Engineer: The site on CsgC, a curli assembly protein from Alcanivorax nanhaiticus, is mostly exposed strands, with greasy side chains scattered among polar and charged ones. How does a helical minibinder cover the first kind while satisfying the second?

The target is: MPAISDTPHCTLHILQDATDSLHRYQLALECKETGGHIRYELQVTRKGKSGTSQAGQSGTTMIDSDHLLLGNVKINLQAADTVLVTGMVRDADEQIIAEAFQEFSVQ

The 66-residue starting binder is: NVARLYRRMRRMLKRLPPSPDIERLAKLVERIFNDPGMSDAEKMFMLRQVARVLEFAEERHRRRQQ

This is the structural model for those sequences.
Amino acid sequence: MPAISDTPHCTLHILQDATDSLHRYQLALECKETGGHIRYELQVTRKGKSGTSQAGQSGTTMIDSDHLLLGNVKINLQAADTVLVTGMVRDADEQIIAEAFQEFSVQ
Amino acid sequence: NVARLYRRMRRMLKRLPPSPDIERLAKLVERIFNDPGMSDAEKMFMLRQVARVLEFAEERHRRRQQ
């Protein structure tokens, strides 16, 4: 049998929802192949009138489904705040297999 | 210094294959660097977060070149 690619194909998305001023951010990892351990980082950087701040989470887990939710960062935001959300996933060999970023503005 | 970080990030962006995500990163870098409402300290803080994403993309690209 011919050799198969040694790197899983994964796509990372940033999910956001809000209730009033409370915003929640998570990563969604979708991979064509399951199995193996990953390490993820989710960072949320806020720029408001009074300055900047950051909240983040990291962890490890197994890819045991084709859709994995990672992290759960909750932050209260005010009108005119901007937010930069970044995400990264590494496999067991510390190779980066997916990354994502998105900017959000608060109305 | 903000200008030095900005030039470094511009060089990283040039080394990466063009893609919609890389174009979005490039535009974000320009918006932050040129934002008149941010102090230099705020620009440094924000640009460093974007630089982490660029470093991830560059690391992944380099491994595919091996």

Analyst: Its second and third helices lie against those strands. Every structure and binding verdict here is computed, and none is measured. Each mutant is compared with the reference, the best binder so far.

Engineer: Binder Arg63, in helix 3, rests against target Gln95. How does R63E look for binding?

Analyst: Poor; predicted binding deteriorates, and no reliable pose emerges. Glutamate may be repelled by nearby target Glu94.

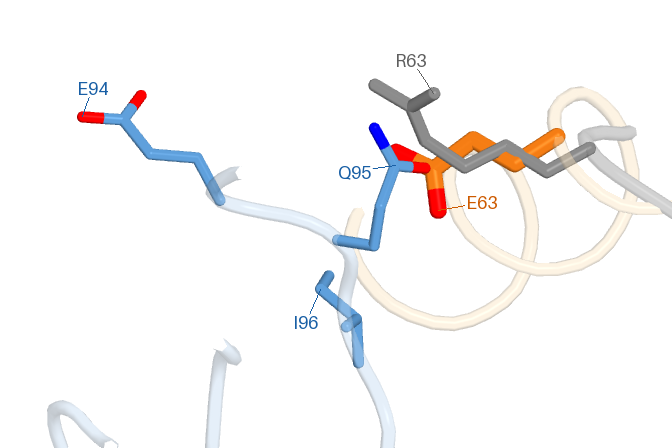
R63E beside target Glu94, Gln95 and Ile96, with the old side chain gray, the new one orange and target residues blue. These views use one predicted model apiece and draw its polar contacts as dashes; some don't hold up in repeat predictions, and the text doesn't count them.

Engineer: Arg60 lies against target Ile96 and Ile97 and pairs with Glu99. Suppose R60G were introduced. What would happen?

Analyst: Binding would probably weaken sharply, with the pose uncertain. Glycine offers neither packing nor charge, and may loosen the helix.

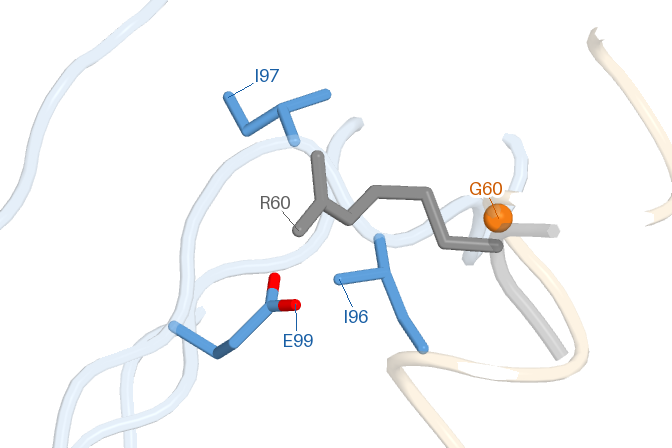
R60G with target Ile96, Ile97 and Glu99.

Engineer: Arg31 and Glu42 form salt bridges with target Glu103 and Lys47, and Arg63 meets Gln95. Would R31V, E42K and R63E together outcompete the reference?

Analyst: No, plausibly they would lose heavily. The placement is unresolved, and losing both charge pairs could compound the cost of R63E.

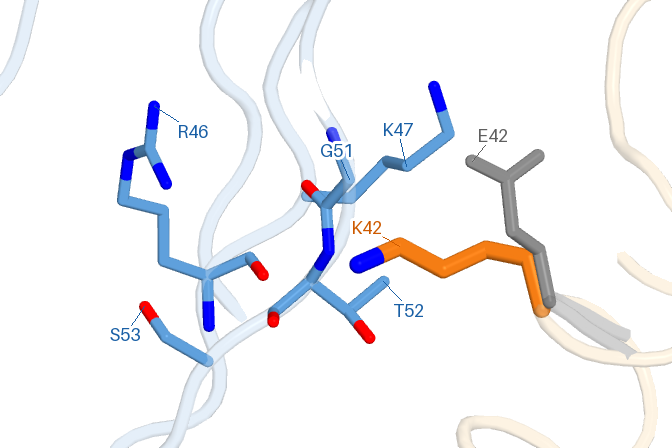
E42K overlaid on the reference pose, near target Lys47 and Thr52.

Engineer: Glu59 pairs with target Arg90 and touches Ile96. How does E59K look?

Analyst: Unfavorable; modelled binding drops, without a dependable pose. Lysine presumably turns attraction to Arg90 into repulsion.

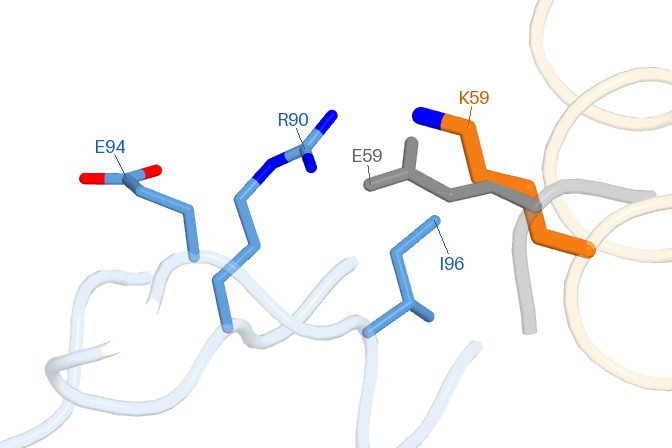
E59K with target Arg90, Glu94 and Ile96.

Engineer: Leu28 covers target Phe101, while Arg31 and Glu42 pair with Glu103 and Lys47. Suppose we introduce L28E, R31Y and E42L?

Analyst: Binding would probably be much weaker, and the docking is unclear. A charge beside the aromatic ring and two missing salt bridges could all contribute.

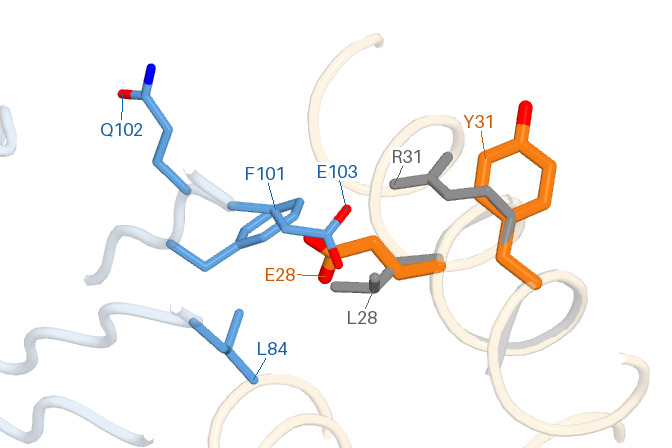
L28E and R31Y overlaid on the reference pose, near target Phe101 and Glu103.

Engineer: Phe56 sits against target Met88, Ile96 and Glu99. Would F56R outcompete the reference?

Analyst: No, it is predicted to lose badly, with no settled pose. A long, charged side chain probably suits the greasy Met88 and Ile96 poorly.

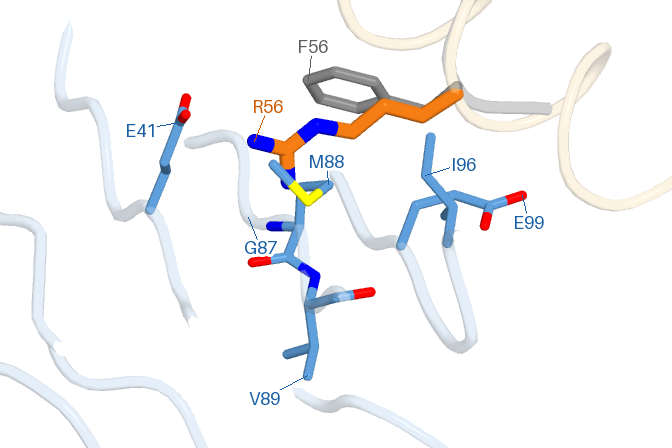
F56R overlaid on the reference pose, near target Met88, Ile96 and Glu99.

Engineer: Asp21 grazes target Phe101, Arg24 lies against it and hydrogen-bonds to its backbone, and Arg31 pairs with Glu103. How do D21L, R24Y and R31N look together?

Analyst: Very poor; computed binding falls steeply and the pose is doubtful. Losing the arginines' polar contacts may matter, but the edits cannot be separated.

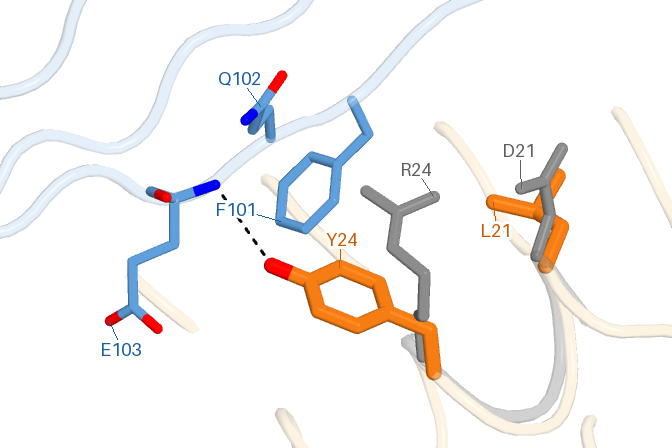
R24Y and D21L with target Phe101, Gln102 and Glu103.

Engineer: Glu42, in helix 3, touches target Lys47 and pairs with its charge. Suppose E42D were introduced?

Analyst: Binding would likely improve, so this mutant becomes the reference. Aspartate keeps both interactions, though binder Met38 slips away from Lys47. The shorter side chain may hold the charge pair with less flexibility, but the contacts alone don't explain the gain.

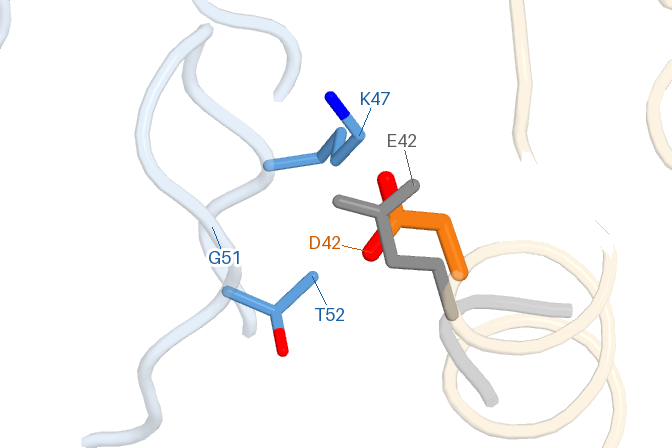
E42D with target Lys47, Gly51 and Thr52.

Engineer: Arg24 and Leu25 both meet target Phe101, and Val50 brushes Leu84. Would R24Y, L25F and V50T outcompete the new reference?

Analyst: No, plausibly they would fall far behind. Added rings might crowd Phe101, though there is no trustworthy pose to show it.

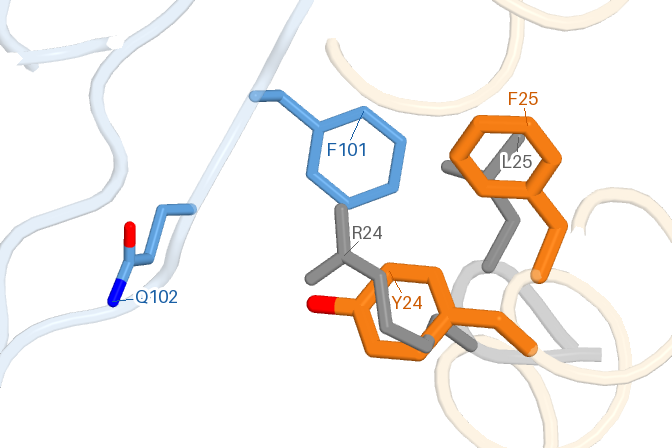
R24Y and L25F with target Phe101 and Gln102.

Engineer: Arg24 hydrogen-bonds to the target's Phe101 backbone, Arg52 pairs with Glu41, and Arg63 now hydrogen-bonds to Gln95. How do R24I, R52M and R63N look?

Analyst: Predicted binding is far worse, and the placement unreliable. Polar anchors change across the site, so no single edit takes the blame.

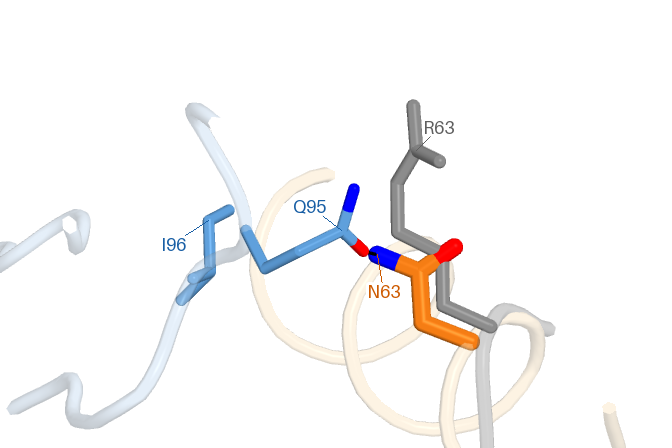
R63N with target Gln95 and Ile96.

Engineer: Met9, in helix 1, has no steady target contact. Asp42 pairs with target Lys47, and Phe56 covers Met88 and Ile96. Suppose we combine M9L, D42Q and F56R?

Analyst: Binding would probably weaken greatly, with no clear docking. F56R alone was already costly, so this says little about the others.

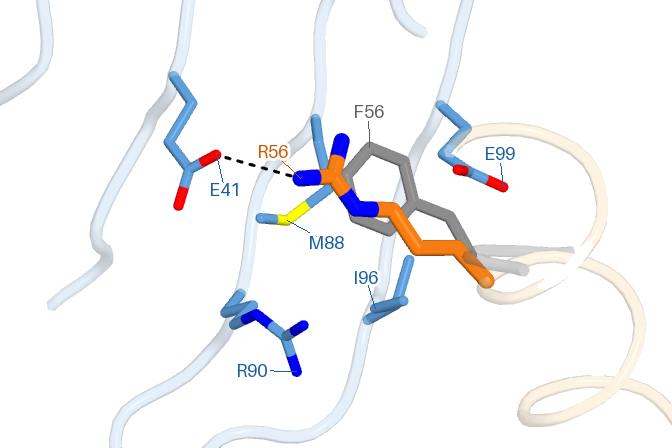
F56R with target Met88, Arg90, Ile96 and Glu99.

Engineer: Ala57 only just reaches target Glu99. Would A57R outcompete the reference?

Analyst: Plausibly not; they look evenly matched, and the reference stays. Arg57 bridges to Glu99, and binder Met38 and Met46 gain contact with target Lys47, but binder Arg60 loses Ile97. Glu99 already has Arg60 as a partner, so another may add little.

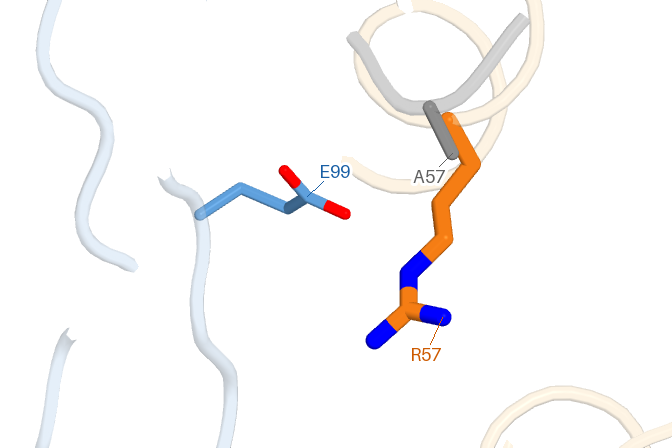
A57R with target Glu99.

Engineer: Leu25, in helix 2, leans on target Phe101. How does L25E look?

Analyst: Very poor; modelled binding deteriorates sharply and the pose is unresolved. Burying a carboxylate against that ring probably costs water contacts with nothing in return.

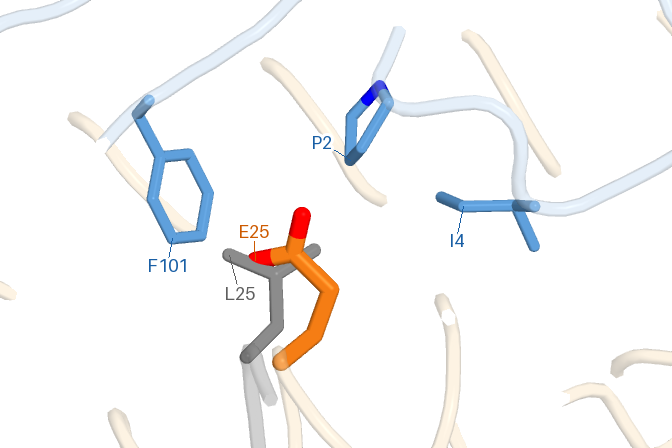
L25E with target Pro2, Ile4 and Phe101.

Engineer: Gln49 touches target Thr45 and hydrogen-bonds to Gln54. Suppose Q49N were introduced?

Analyst: Binding would probably be far weaker, with the arrangement uncertain. The shorter amide may sit near the target without reaching a polar partner.

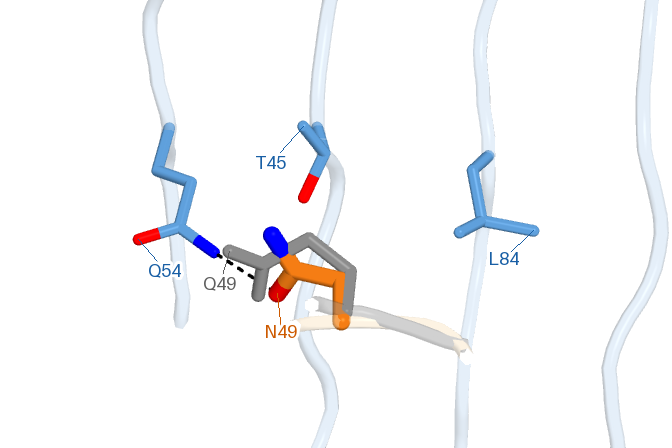
Q49N with target Thr45, Gln54 and Leu84.

Engineer: Take that same Gln49, with its contacts to target Thr45 and Gln54. Would Q49P outcompete the reference?

Analyst: Yes, plausibly it would, and it becomes the reference, keeping E42D. Proline gives up the hydrogen bond but touches Thr45 and Leu84, while binder Phe45 gains target Ser53 and binder Met46 gains target Lys47. Proline often strains helices, yet here its nonpolar ring seems to fit, without an amide to satisfy.

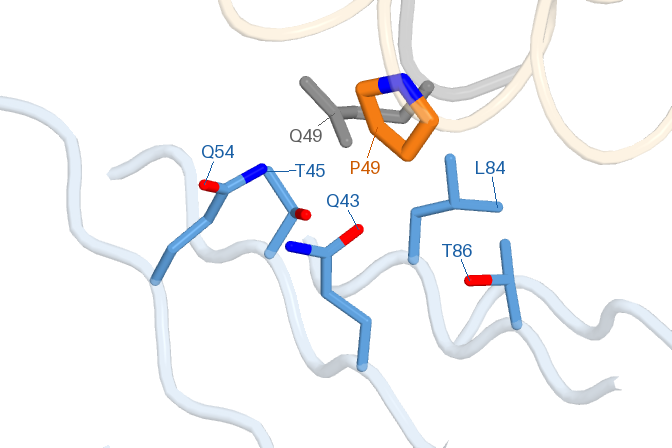
Q49P with target Thr45, Gln54, Leu84 and Thr86.

Engineer: Loop residue Met38 skims target Lys47, Phe45 spans Thr45, Thr52, Ser53 and Gln54, and Ala57 grazes Glu99. How do M38I, F45Y and A57N look?

Analyst: Poor; computed binding drops a long way, without a credible pose. Tyrosine's hydroxyl might not fit, but the other edits could equally be responsible.

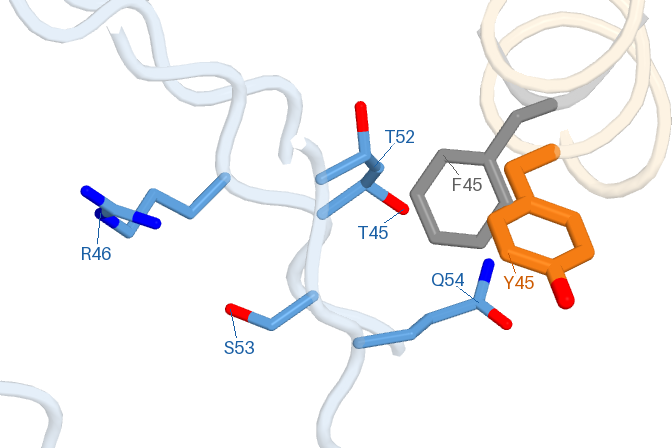
F45Y with target Thr45, Thr52, Ser53 and Gln54.

Engineer: Phe45 covers that same patch, Arg48 has no lasting target contact, and Phe56 meets target Met88, Ile96 and Glu99. Suppose we introduce F45R, R48Q and F56R?

Analyst: Binding would probably weaken severely, and the docking is doubtful. F56R could account for that, leaving F45R and R48Q unjudged.

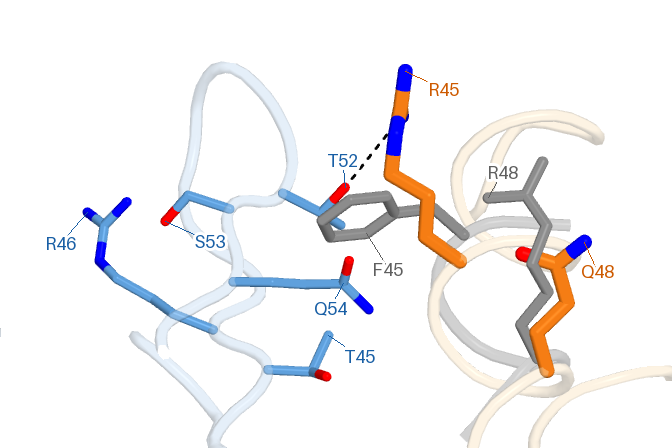
F45R and R48Q with target Thr45, Thr52, Ser53 and Gln54.

Engineer: Gly37 sits in a loop without steady target contact, while Phe45 and Phe56 cover the patches around target Thr52 and Met88. Would G37S, F45I and F56A outcompete the reference?

Analyst: Yes, plausibly by a wide margin, and all three are kept. Ser37 still makes no steady contact, Ile45 retains Thr52 and Gln54, and Ala56 retains Met88 and Ile96. Binder Asp42 gains a hydrogen bond to target Thr52, and Pro49 trades target Thr45 for Thr86. Smaller nonpolar side chains may let helix 3 settle closer, though no edit can be credited alone.

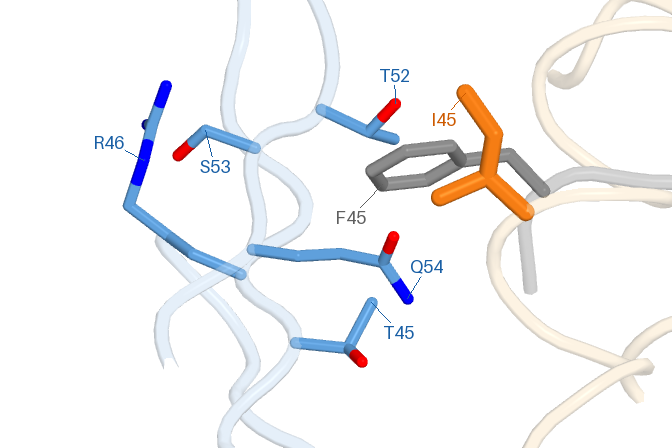
F45I with target Thr45, Thr52, Ser53 and Gln54.

Engineer: Which design is best overall?

Analyst: That one, carrying G37S, E42D, F45I, Q49P and F56A. It is predicted to bind far better than the start, with a confidently modelled interface.

Its sequence is: NVARLYRRMRRMLKRLPPSPDIERLAKLVERIFNDPSMSDADKMIMLRPVARVLEAAEERHRRRQQ

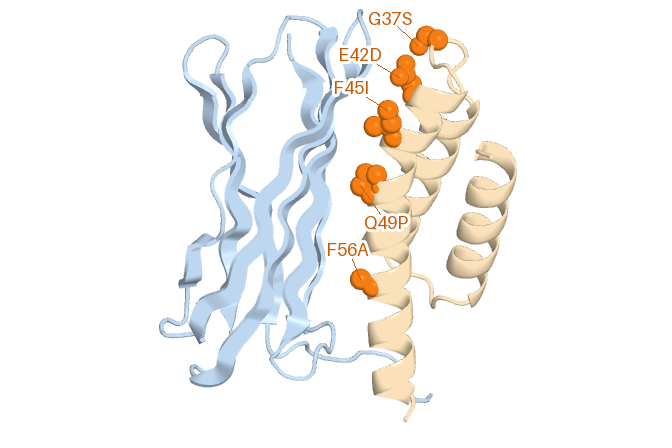
The final complex, with the target pale blue, the binder pale orange and side chains differing from the start as orange spheres.

Engineer: So what does this target want from a binder?

Analyst: The predictions favor a nonpolar center with matched charges around it. Binder Leu25, Leu28 and Val53 cover target Phe101, while Arg24 hydrogen-bonds to its backbone. Along helix 3, the best model uses compact nonpolar residues: Ile45 against target Thr52 and Gln54, Pro49 against Leu84 and Thr86, and Ala56 against Met88 and Ile96. Aspartate is favored at binder position 42, where it ends up hydrogen-bonded to target Thr52, with binder Met38 and Met46 against Lys47.

Around the edge, single edits support keeping binder Glu59 opposite target Arg90, Arg60 opposite Glu99, and Arg63 beside Gln95. Binder Arg31, Arg52 and Arg64 pair with target Glu103, Glu41 and Asp6, though none is tested alone. The predictions argue against glutamate at binder position 25, asparagine at 49, arginine at 56, glycine at 60, and charge reversal at 59 or 63. An extra salt bridge from position 57 brings no expected gain.